# Mutating a nanobody against citrate lyase subunit gamma

The target is citrate lyase subunit gamma (acyl carrier protein) from Bacillota.

Target sequence: MEIKKKATAGTLESSDIFVQVEPNDNGIEINLTSIVYNQFGEDIERTVREVLSEFDVKRVKIQLKDRGAVECAIRARIETALRRAEGME

Starting nanobody, numbered sequentially along the chain: EVQLVESGGGLVQPGGSLRLSCAASGSIYRIPFSAWYRQAPGKGRELVAGITSRGRTEYADSVKGRFTISRDNAKNTLYLQMNSLRPEDTAVYYCAFLIRLDEGGTLRYYWGQGTLVTVSS

The two are predicted to dock like this:
């Protein structure tokens, strides 16, 4: 998958995660902030890596602002943002 | 600034073994994930094996049971033990580290320059 434009998914509300993706010529850059980072930061980072791998993303700048989202919501928001950035929607 | 130095490649006969090493140096806050990739001539780069800072591993199906990834967190060094090598394992092997440079910093991938592994009679 090639990231062609900036796109977002999710919100900054409680129990949600805001995801923004954009093109990046320098490979993969991940910026994660989370109100539960000390407890779940590595799990969220793993989820990001897994989704990027599943979609075969080689170049992206991804920013995530997590307000305590469950893993399935994190996956869904990342997938939605990636699909929007591919230009299919 | 971060530098990755790979070593351990070379020529080996089928069925043989090699151990690759990759040491990271520079200003490093944390390395949550590190991995080996390979690229055969005329092919794309593929994941061979990955390991998290807590020791969770993943492997490509083609190398499961033959390759073992490990890391030394004290030395920021990543290893790949390659056993039962086959001609199709011939490739340039690249280490990759996902690195956080400071406490609030962005995670970024850094890549080694590659080390050639040739499996041939």
């Amino acid at each position: 998958m090639e990231i062609k434009k900036k796109a977002t998914a999710g919100t900054l509300e409680s129990s949600d995660i805001f995801v923004q993706v954009e093109p990046n010529d320098n490979g993969i850059e991940i910026n994660l902030t989370s109100i539960v980072y000390n407890q779940f930061g590595e799990d969220i980072e793993r989820t990001v890596r897994e989704v990027l791998s599943e979609f075969d993303v080689k170049r992206v700048k991804i920013q995530l602002k997590d307000r305590g989202a469950v893993e399935c919501a994190i996956r869904a928001r990342i997938e939605t943002a990636l699909r929007r950035a591919e230009g299919m929607e | 600034e971060v530098q990755l130095v790979e070593s351990g490649g070379g020529l080996v006969q089928p069925g043989g073994s090699l151990r690759l090493s990759c040491a990271a140096s520079g200003s490093i806050y944390r390395i949550p994930f590190s991995a080996w990739y390979r690229q055969a001539p005329g092919k794309g780069r593929e994941l061979v094996a990955g390991i998290t800072s807590r020791g969770r591993t993943e492997y490509a199906d083609s190398v499961k049971g033959r390759f073992t990834i490990s890391r030394d967190n004290a030395k920021n060094t990543l290893y790949l033990q390659m056993n039962s090598l086959r001609p199709e394992d011939t490739a340039v092997y690249y280490c990759a580290f996902l690195i956080r440079l400071d406490e609030g910093g962005t995670l970024r991938y850094y890549w080694g320059q590659g080390t050639l592994v040739t499996v041939s009679s």

Every structure and outcome here comes from computational prediction, not laboratory measurement.

## Candidate 1: p.Thr52Asn

The CDR2 mutation p.Thr52Asn is predicted to be neutral, so the starting design remains the baseline, the best design so far. Binder Thr52 only grazes target Arg49. The mutant cannot be placed reliably on the target, leaving the asparagine's contacts unknown.

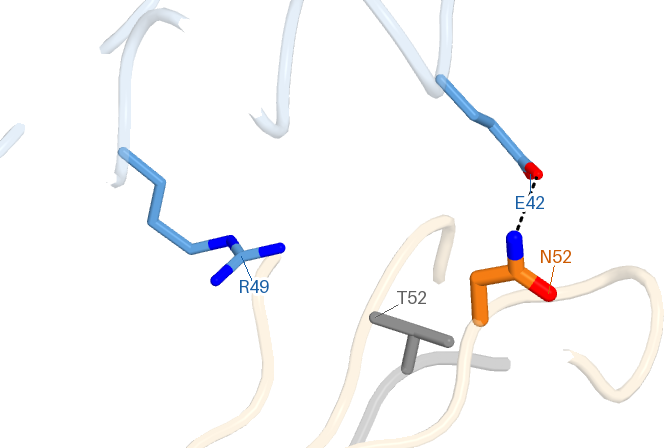
Binder p.Thr52Asn, with the old side chain gray, the new one orange, and target Glu42 and Arg49 blue. Here and below, any dashes link polar atoms that lie close in one sampled model; the text follows the consensus of the predictions, so the two can differ.

## Candidate 2: p.Gly105Asn

With p.Gly105Asn in CDR3, the nanobody ranks far higher and becomes the baseline. Glycine has no consistent target contact, whereas asparagine brushes the target strand from Ile30 to Thr33. Binder Thr106 and Leu107 meanwhile stop packing against target Ile30. These contacts do not readily explain so large a gain.

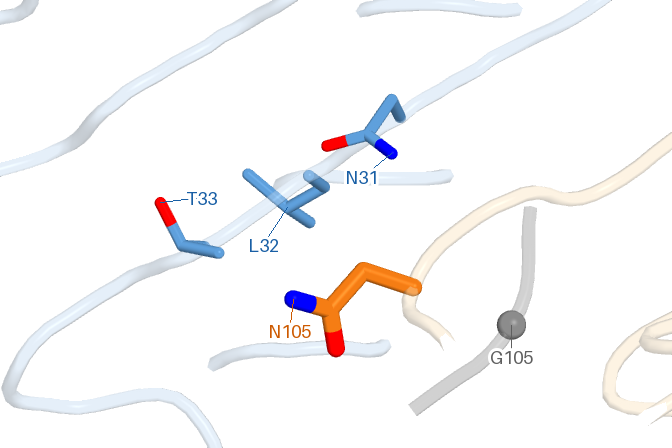
Binder p.Gly105Asn beside target Asn31, Leu32 and Thr33.

## Candidate 3: p.Leu107Asn

The CDR3 mutation p.Leu107Asn is predicted to be strongly deleterious and is discarded. Binder Leu107 forms a backbone-to-backbone hydrogen bond with target Ile30; the mutant has no dependable pose. Asparagine favors strand conformations less than leucine does, so it may undermine this pairing.

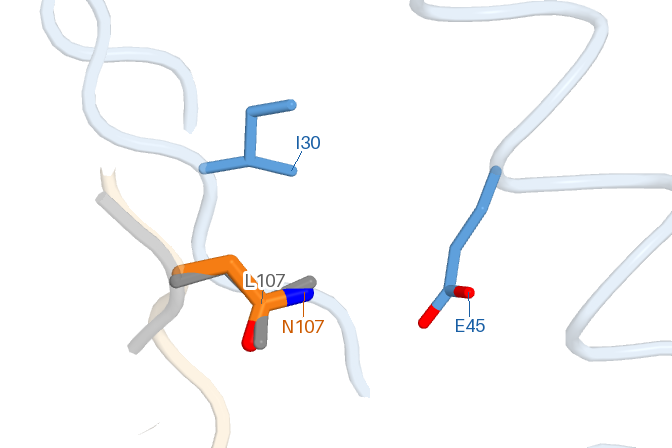
Binder p.Leu107Asn overlaid on the baseline pose, with target Ile30 and Glu45.

## Candidate 4: p.Thr52His

The p.Thr52His candidate ranks far lower, and threonine stays. In the current baseline, binder Thr52 rests against Glu42 on the target helix. Histidine does too, and binder Arg56 gains a salt bridge to that glutamate. The contacts leave the loss unexplained, although the larger ring may fit poorly.

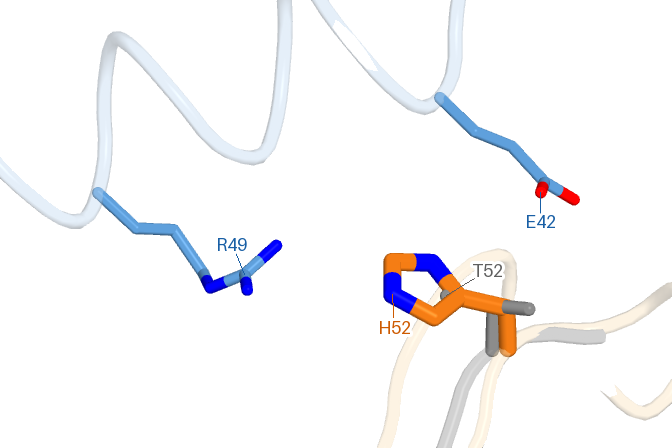
Binder p.Thr52His with target Glu42 and Arg49.

## Candidate 5: p.Thr106Val

Carrying p.Thr106Val, the nanobody is predicted to bind better and becomes the baseline. This CDR3 position trades a hydrogen bond to target Asn31 for packing against target Glu29 and Asn31. Valine resembles threonine with a methyl in place of the hydroxyl, suggesting that packing matters more here than the polar bond.

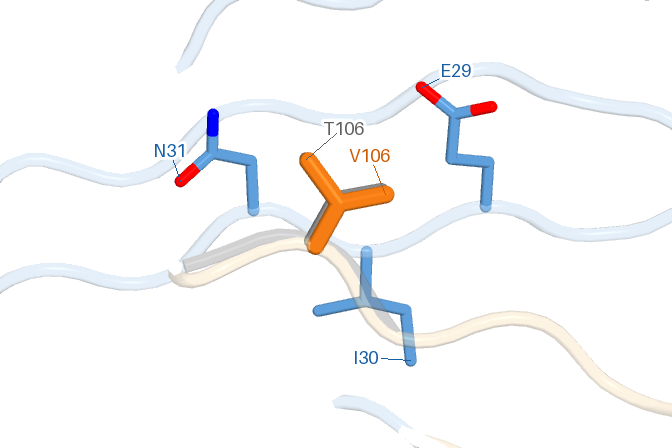
Binder p.Thr106Val beside target Glu29, Ile30 and Asn31.

## Candidate 6: p.Phe33Asp/p.Val106Glu

The pair p.Phe33Asp/p.Val106Glu ranks far lower and is dropped. In the baseline, binder Phe33 in CDR1 lies against target Arg49, and binder Val106 against target Glu29 and Asn31. The mutant's pose is uncertain. Replacing hydrophobic groups with acids near a glutamate-rich surface may cost packing and add repulsion, but neither mutation can be singled out.

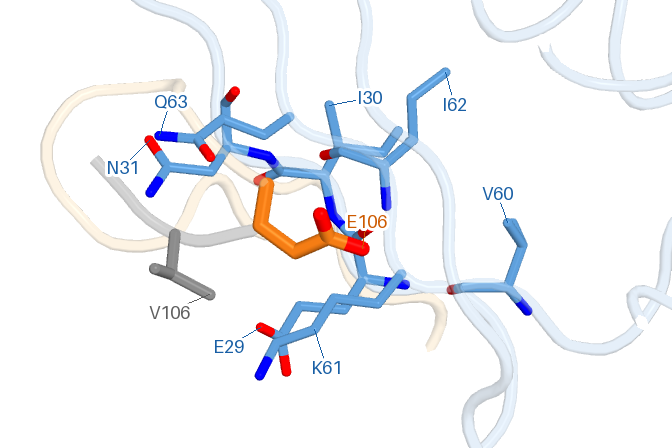
Binder p.Val106Glu overlaid on the baseline pose, with target residues including Glu29, Ile30 and Asn31.

## Candidate 7: p.Thr52His/p.Leu107Met/p.Arg108Asn

Together, p.Thr52His/p.Leu107Met/p.Arg108Asn are predicted to be deleterious, and none is kept. Binder His52 packs against target Glu42, while Met107 preserves the backbone bond and lies against target Ile30 and Glu45. However, binder Asn108 touches target Glu29 without arginine's salt bridge, and binder Leu98 loses contact with target Ile30. The missing charge pair is a plausible cause, but so is His52, already unfavorable alone.

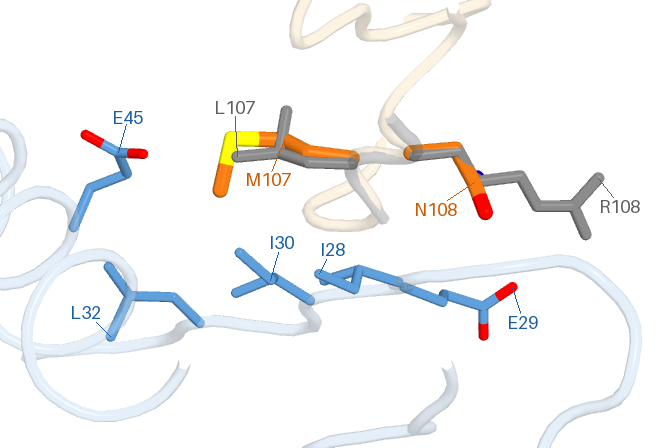
Binder p.Leu107Met/p.Arg108Asn with target Ile28, Glu29, Ile30, Leu32 and Glu45.

## Candidate 8: p.Arg54Phe/p.Leu107Glu

The p.Arg54Phe/p.Leu107Glu candidate is predicted to bind far worse, leaving the baseline unchanged. Binder Arg54 in CDR2 forms a salt bridge with target Glu42, which phenylalanine cannot do. Glutamate at binder position 107, the backbone partner of target Ile30, might repel nearby target Glu45. With two changes and no reliable mutant pose, either explanation is tentative.

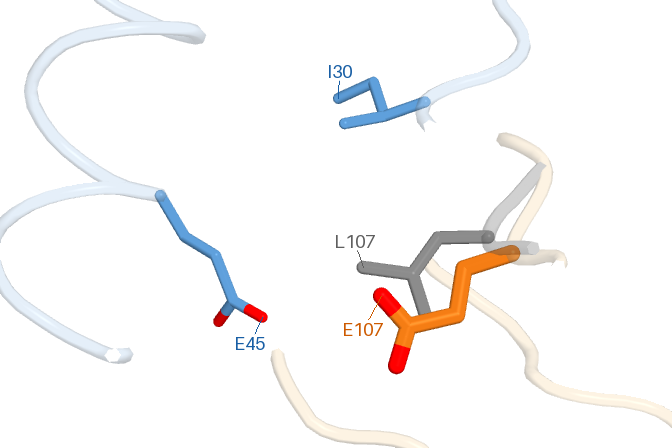
Binder p.Leu107Glu overlaid on the baseline pose, with target Ile30 and Glu45.

## Candidate 9: p.Leu98Phe

With p.Leu98Phe in CDR3, the design ranks lower and is set aside. Leucine contacts target Ile30, whereas phenylalanine meets target Arg49, and binder Arg54 loses its packing against target Glu42. The aliphatic contact with isoleucine may suit this position better than a bulky ring does.

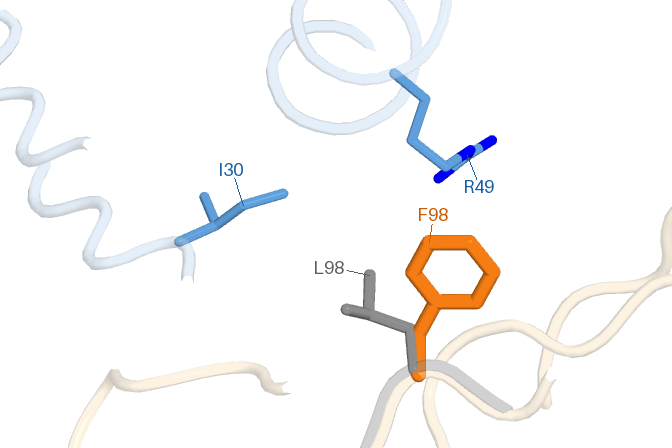
Binder p.Leu98Phe with target Ile30 and Arg49.

## Candidate 10: p.Pro32Ser/p.Phe33Trp/p.Arg54Asn

The combination p.Pro32Ser/p.Phe33Trp/p.Arg54Asn is predicted to be beneficial, and all three mutations enter the baseline. In CDR1, Ser32 hydrogen-bonds to target Glu45, which proline scarcely reaches, and Trp33 maintains aromatic packing against target Arg49. Binder Asn54 replaces the salt bridge to target Glu42 with a hydrogen bond.

Elsewhere, binder Leu98 gains contact with target Arg49. A like-charge approach between binder Arg56 and target Arg46 disappears, while another appears between binder Arg45 and target Lys58. A better fit along the helix may explain the gain, but the individual contributions are unresolved.

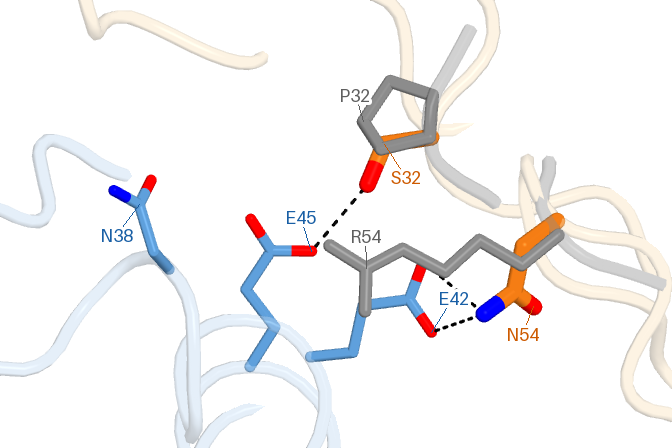
Binder p.Pro32Ser/p.Arg54Asn with target Asn38, Glu42 and Glu45.

## Candidate 11: p.Tyr109Asn

The CDR3 mutant p.Tyr109Asn ranks far lower and is rejected. Asparagine retains the backbone hydrogen bond with target Ile28 but loses tyrosine's packing against target Ile28 and Arg49. Binder Arg108 also stops packing against target Glu29. Backbone pairing alone appears insufficient without a large side chain covering this patch.

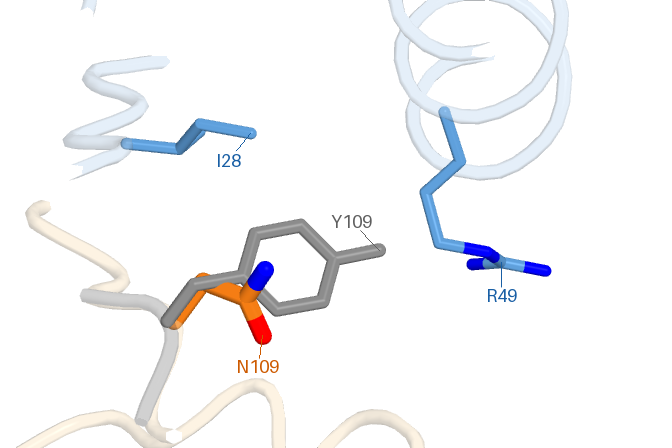
Binder p.Tyr109Asn with target Ile28 and Arg49.

## Candidate 12: p.Leu98Gln

The mutation p.Leu98Gln is predicted to be deleterious, so leucine stays. Glutamine exchanges packing against target Ile30 and Arg49 for a hydrogen bond to that arginine. Binder Ser32 and Asn54 lose their hydrogen bonds to the helix, although binder Arg100 gains a salt bridge with target Glu45. Both replacements for Leu98 give up its contact with target Ile30, suggesting that this contact matters.

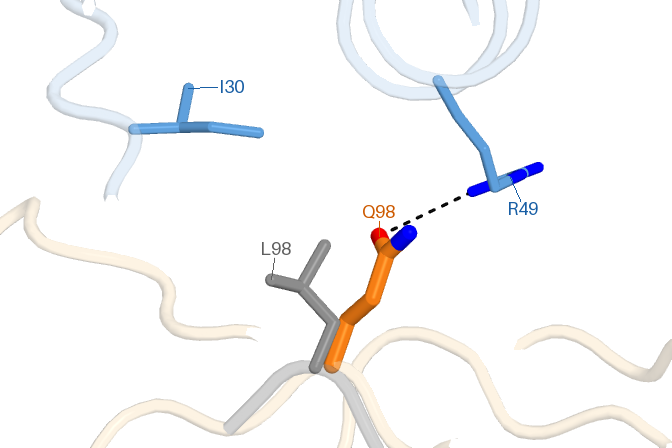
Binder p.Leu98Gln with target Ile30 and Arg49.

## Candidate 13: p.Ser32Arg/p.Tyr109Trp

With p.Ser32Arg/p.Tyr109Trp, the nanobody is predicted to bind better and becomes the baseline. Binder Arg32 replaces serine's hydrogen bond to target Glu45 with a salt bridge and also hydrogen-bonds to target Tyr37. Binder Trp109 keeps tyrosine's contacts and extends its larger ring to target Ile30. Binder Asn54 and Arg56 also gain interactions with target Glu42. Charge pairing and broader packing could both help; this comparison does not separate them.

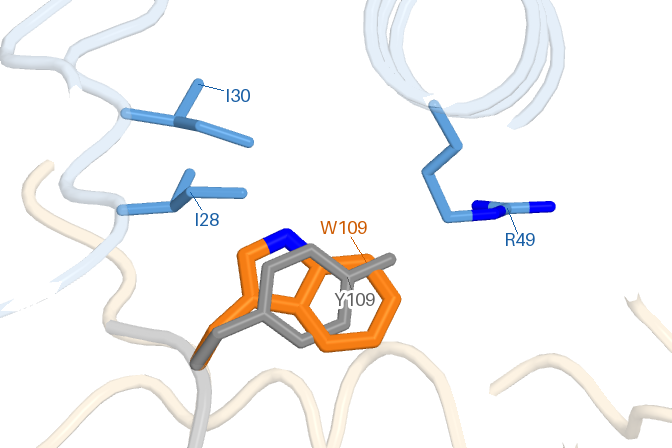
Binder p.Tyr109Trp with target Ile28, Ile30 and Arg49.

## Candidate 14: p.Leu107Tyr

The p.Leu107Tyr candidate ranks far lower and is not retained. Tyrosine lies against target Ile30 but lacks leucine's backbone bond to it and its contact with target Glu45. Binder Arg32 also loses its bond to target Tyr37, and binder Asn54 some contact with target Glu42. The bulky ring may push the paired strands out of alignment.

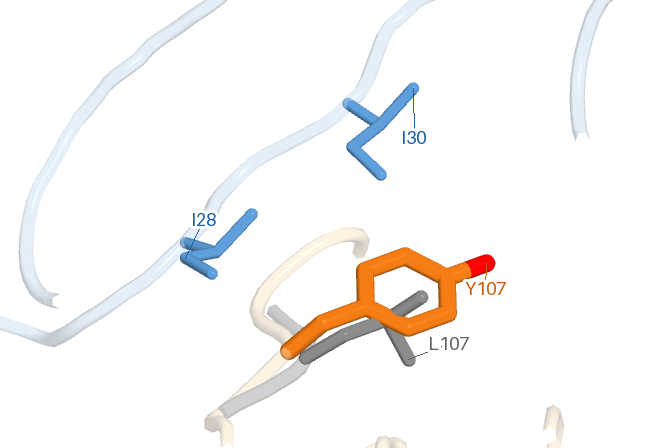
Binder p.Leu107Tyr with target Ile28 and Ile30, the baseline binder overlaid on the new pose.

## Candidate 15: p.Arg32Ser/p.Asn105Ser

The pair p.Arg32Ser/p.Asn105Ser is predicted to be deleterious, and the baseline stands. Binder Ser32 offers only a hydrogen bond to target Glu45, giving up the salt bridge and the bond to target Tyr37. Binder position 105 switches from packing against target Thr33 to hydrogen bonding with target Asn31. Losing arginine could account for the decline, so the effect of Ser105 is unclear.

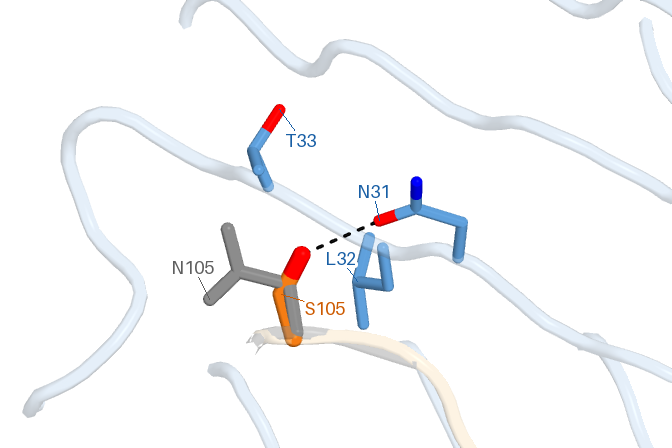
Binder p.Asn105Ser beside target Asn31, Leu32 and Thr33.

## Candidate 16: p.Arg108Gln

With p.Arg108Gln, the design is predicted to bind far worse, so arginine stays. The salt bridge to target Glu29 gives way to glancing contact with target Ile28 and Glu29. Binder Thr52 and Asn54 also lose interactions with target Glu42. Glutamine is polar but uncharged, pointing to a need for positive charge, consistent with Asn108 in candidate 7.

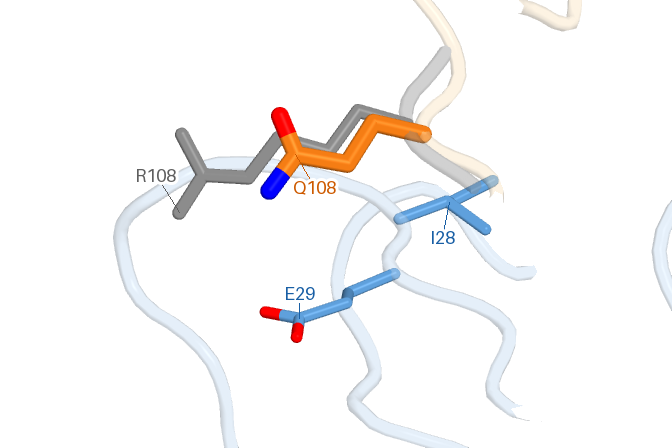
Binder p.Arg108Gln with target Ile28 and Glu29.

## Candidate 17: p.Arg32Ser

On its own, p.Arg32Ser ranks lower and is discarded. Serine again hydrogen-bonds to target Glu45 without arginine's salt bridge or bond to target Tyr37, and binder Leu107 loses contact with that glutamate. Because binder Trp109 is unchanged, this isolates a predicted benefit of Arg32, plausibly from its charge and reach.

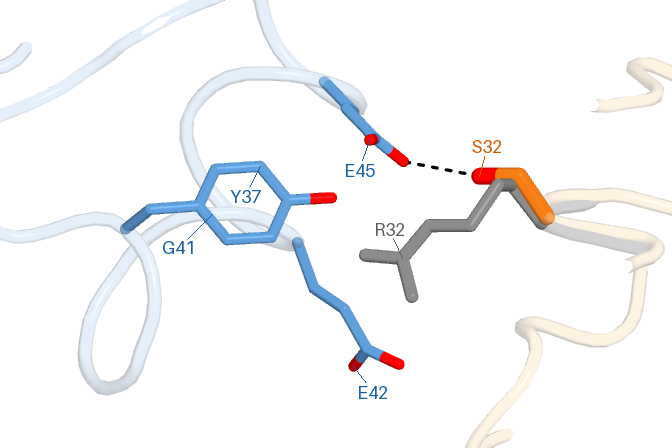
Binder p.Arg32Ser with target Tyr37, Gly41, Glu42 and Glu45.

## Candidate 18: p.Arg32Leu

The mutation p.Arg32Leu is predicted to be strongly deleterious and is not kept. Leucine only skims target Glu45 and makes neither of arginine's polar interactions. Binder Asn54 loses its backbone hydrogen bond to target Glu42, and binder Arg56 its salt bridge there. Serine's milder penalty suggests that a hydrogen bond partly substitutes for the charge pair, whereas a hydrophobic group does not.

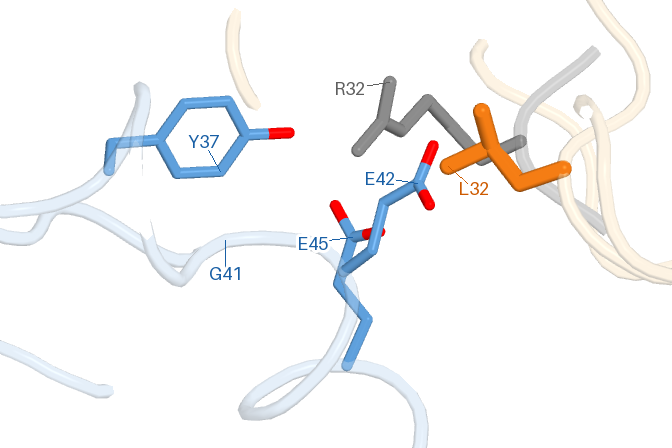
Binder p.Arg32Leu with target Tyr37, Gly41, Glu42 and Glu45.

## Final design: p.Pro32Arg/p.Phe33Trp/p.Arg54Asn/p.Gly105Asn/p.Thr106Val/p.Tyr109Trp

Candidate 13 is the best overall. It ranks far higher than the starting nanobody, and its interface is predicted with confidence.

Final sequence: EVQLVESGGGLVQPGGSLRLSCAASGSIYRIRWSAWYRQAPGKGRELVAGITSNGRTEYADSVKGRFTISRDNAKNTLYLQMNSLRPEDTAVYYCAFLIRLDEGNVLRWYWGQGTLVTVSS

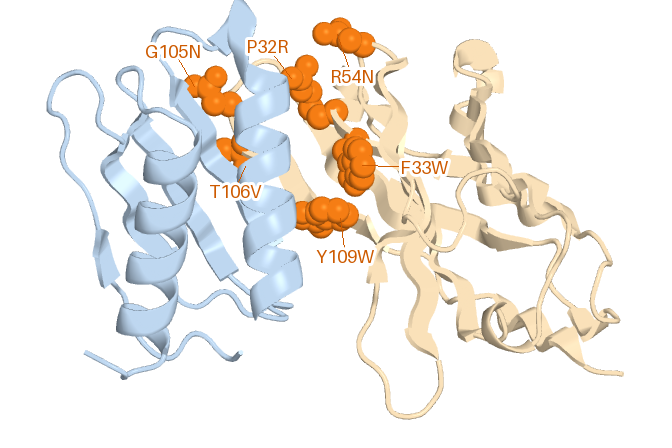
The final complex, with the target pale blue, the binder pale orange, and side chains that differ from the start as orange spheres.

## What the predictions favor

Along the target strand, the predictions favor a CDR3 whose residues 107 and 109 pair their backbones with target Ile30 and Ile28. The preferred binder side chains are leucine at 98 and 107, asparagine over glycine at 105, valine at 106, arginine at 108 facing target Glu29, and a large aromatic at 109.

Along the target helix, they favor binder Arg32 opposite target Glu45, and compact polar residues, Thr52 and Asn54, opposite target Glu42. An aromatic at binder position 33 covers target Arg49. The support for binder Trp33 and Asn54 comes only from a combined change.

On the binder, the predictions argue against histidine at 52, leucine at 32, phenylalanine or glutamine at 98, asparagine or tyrosine at 107, and removing the charge at 108 or the ring at 109. Acids at 33, 106 and 107 also look unfavorable, although they appear only alongside other mutations.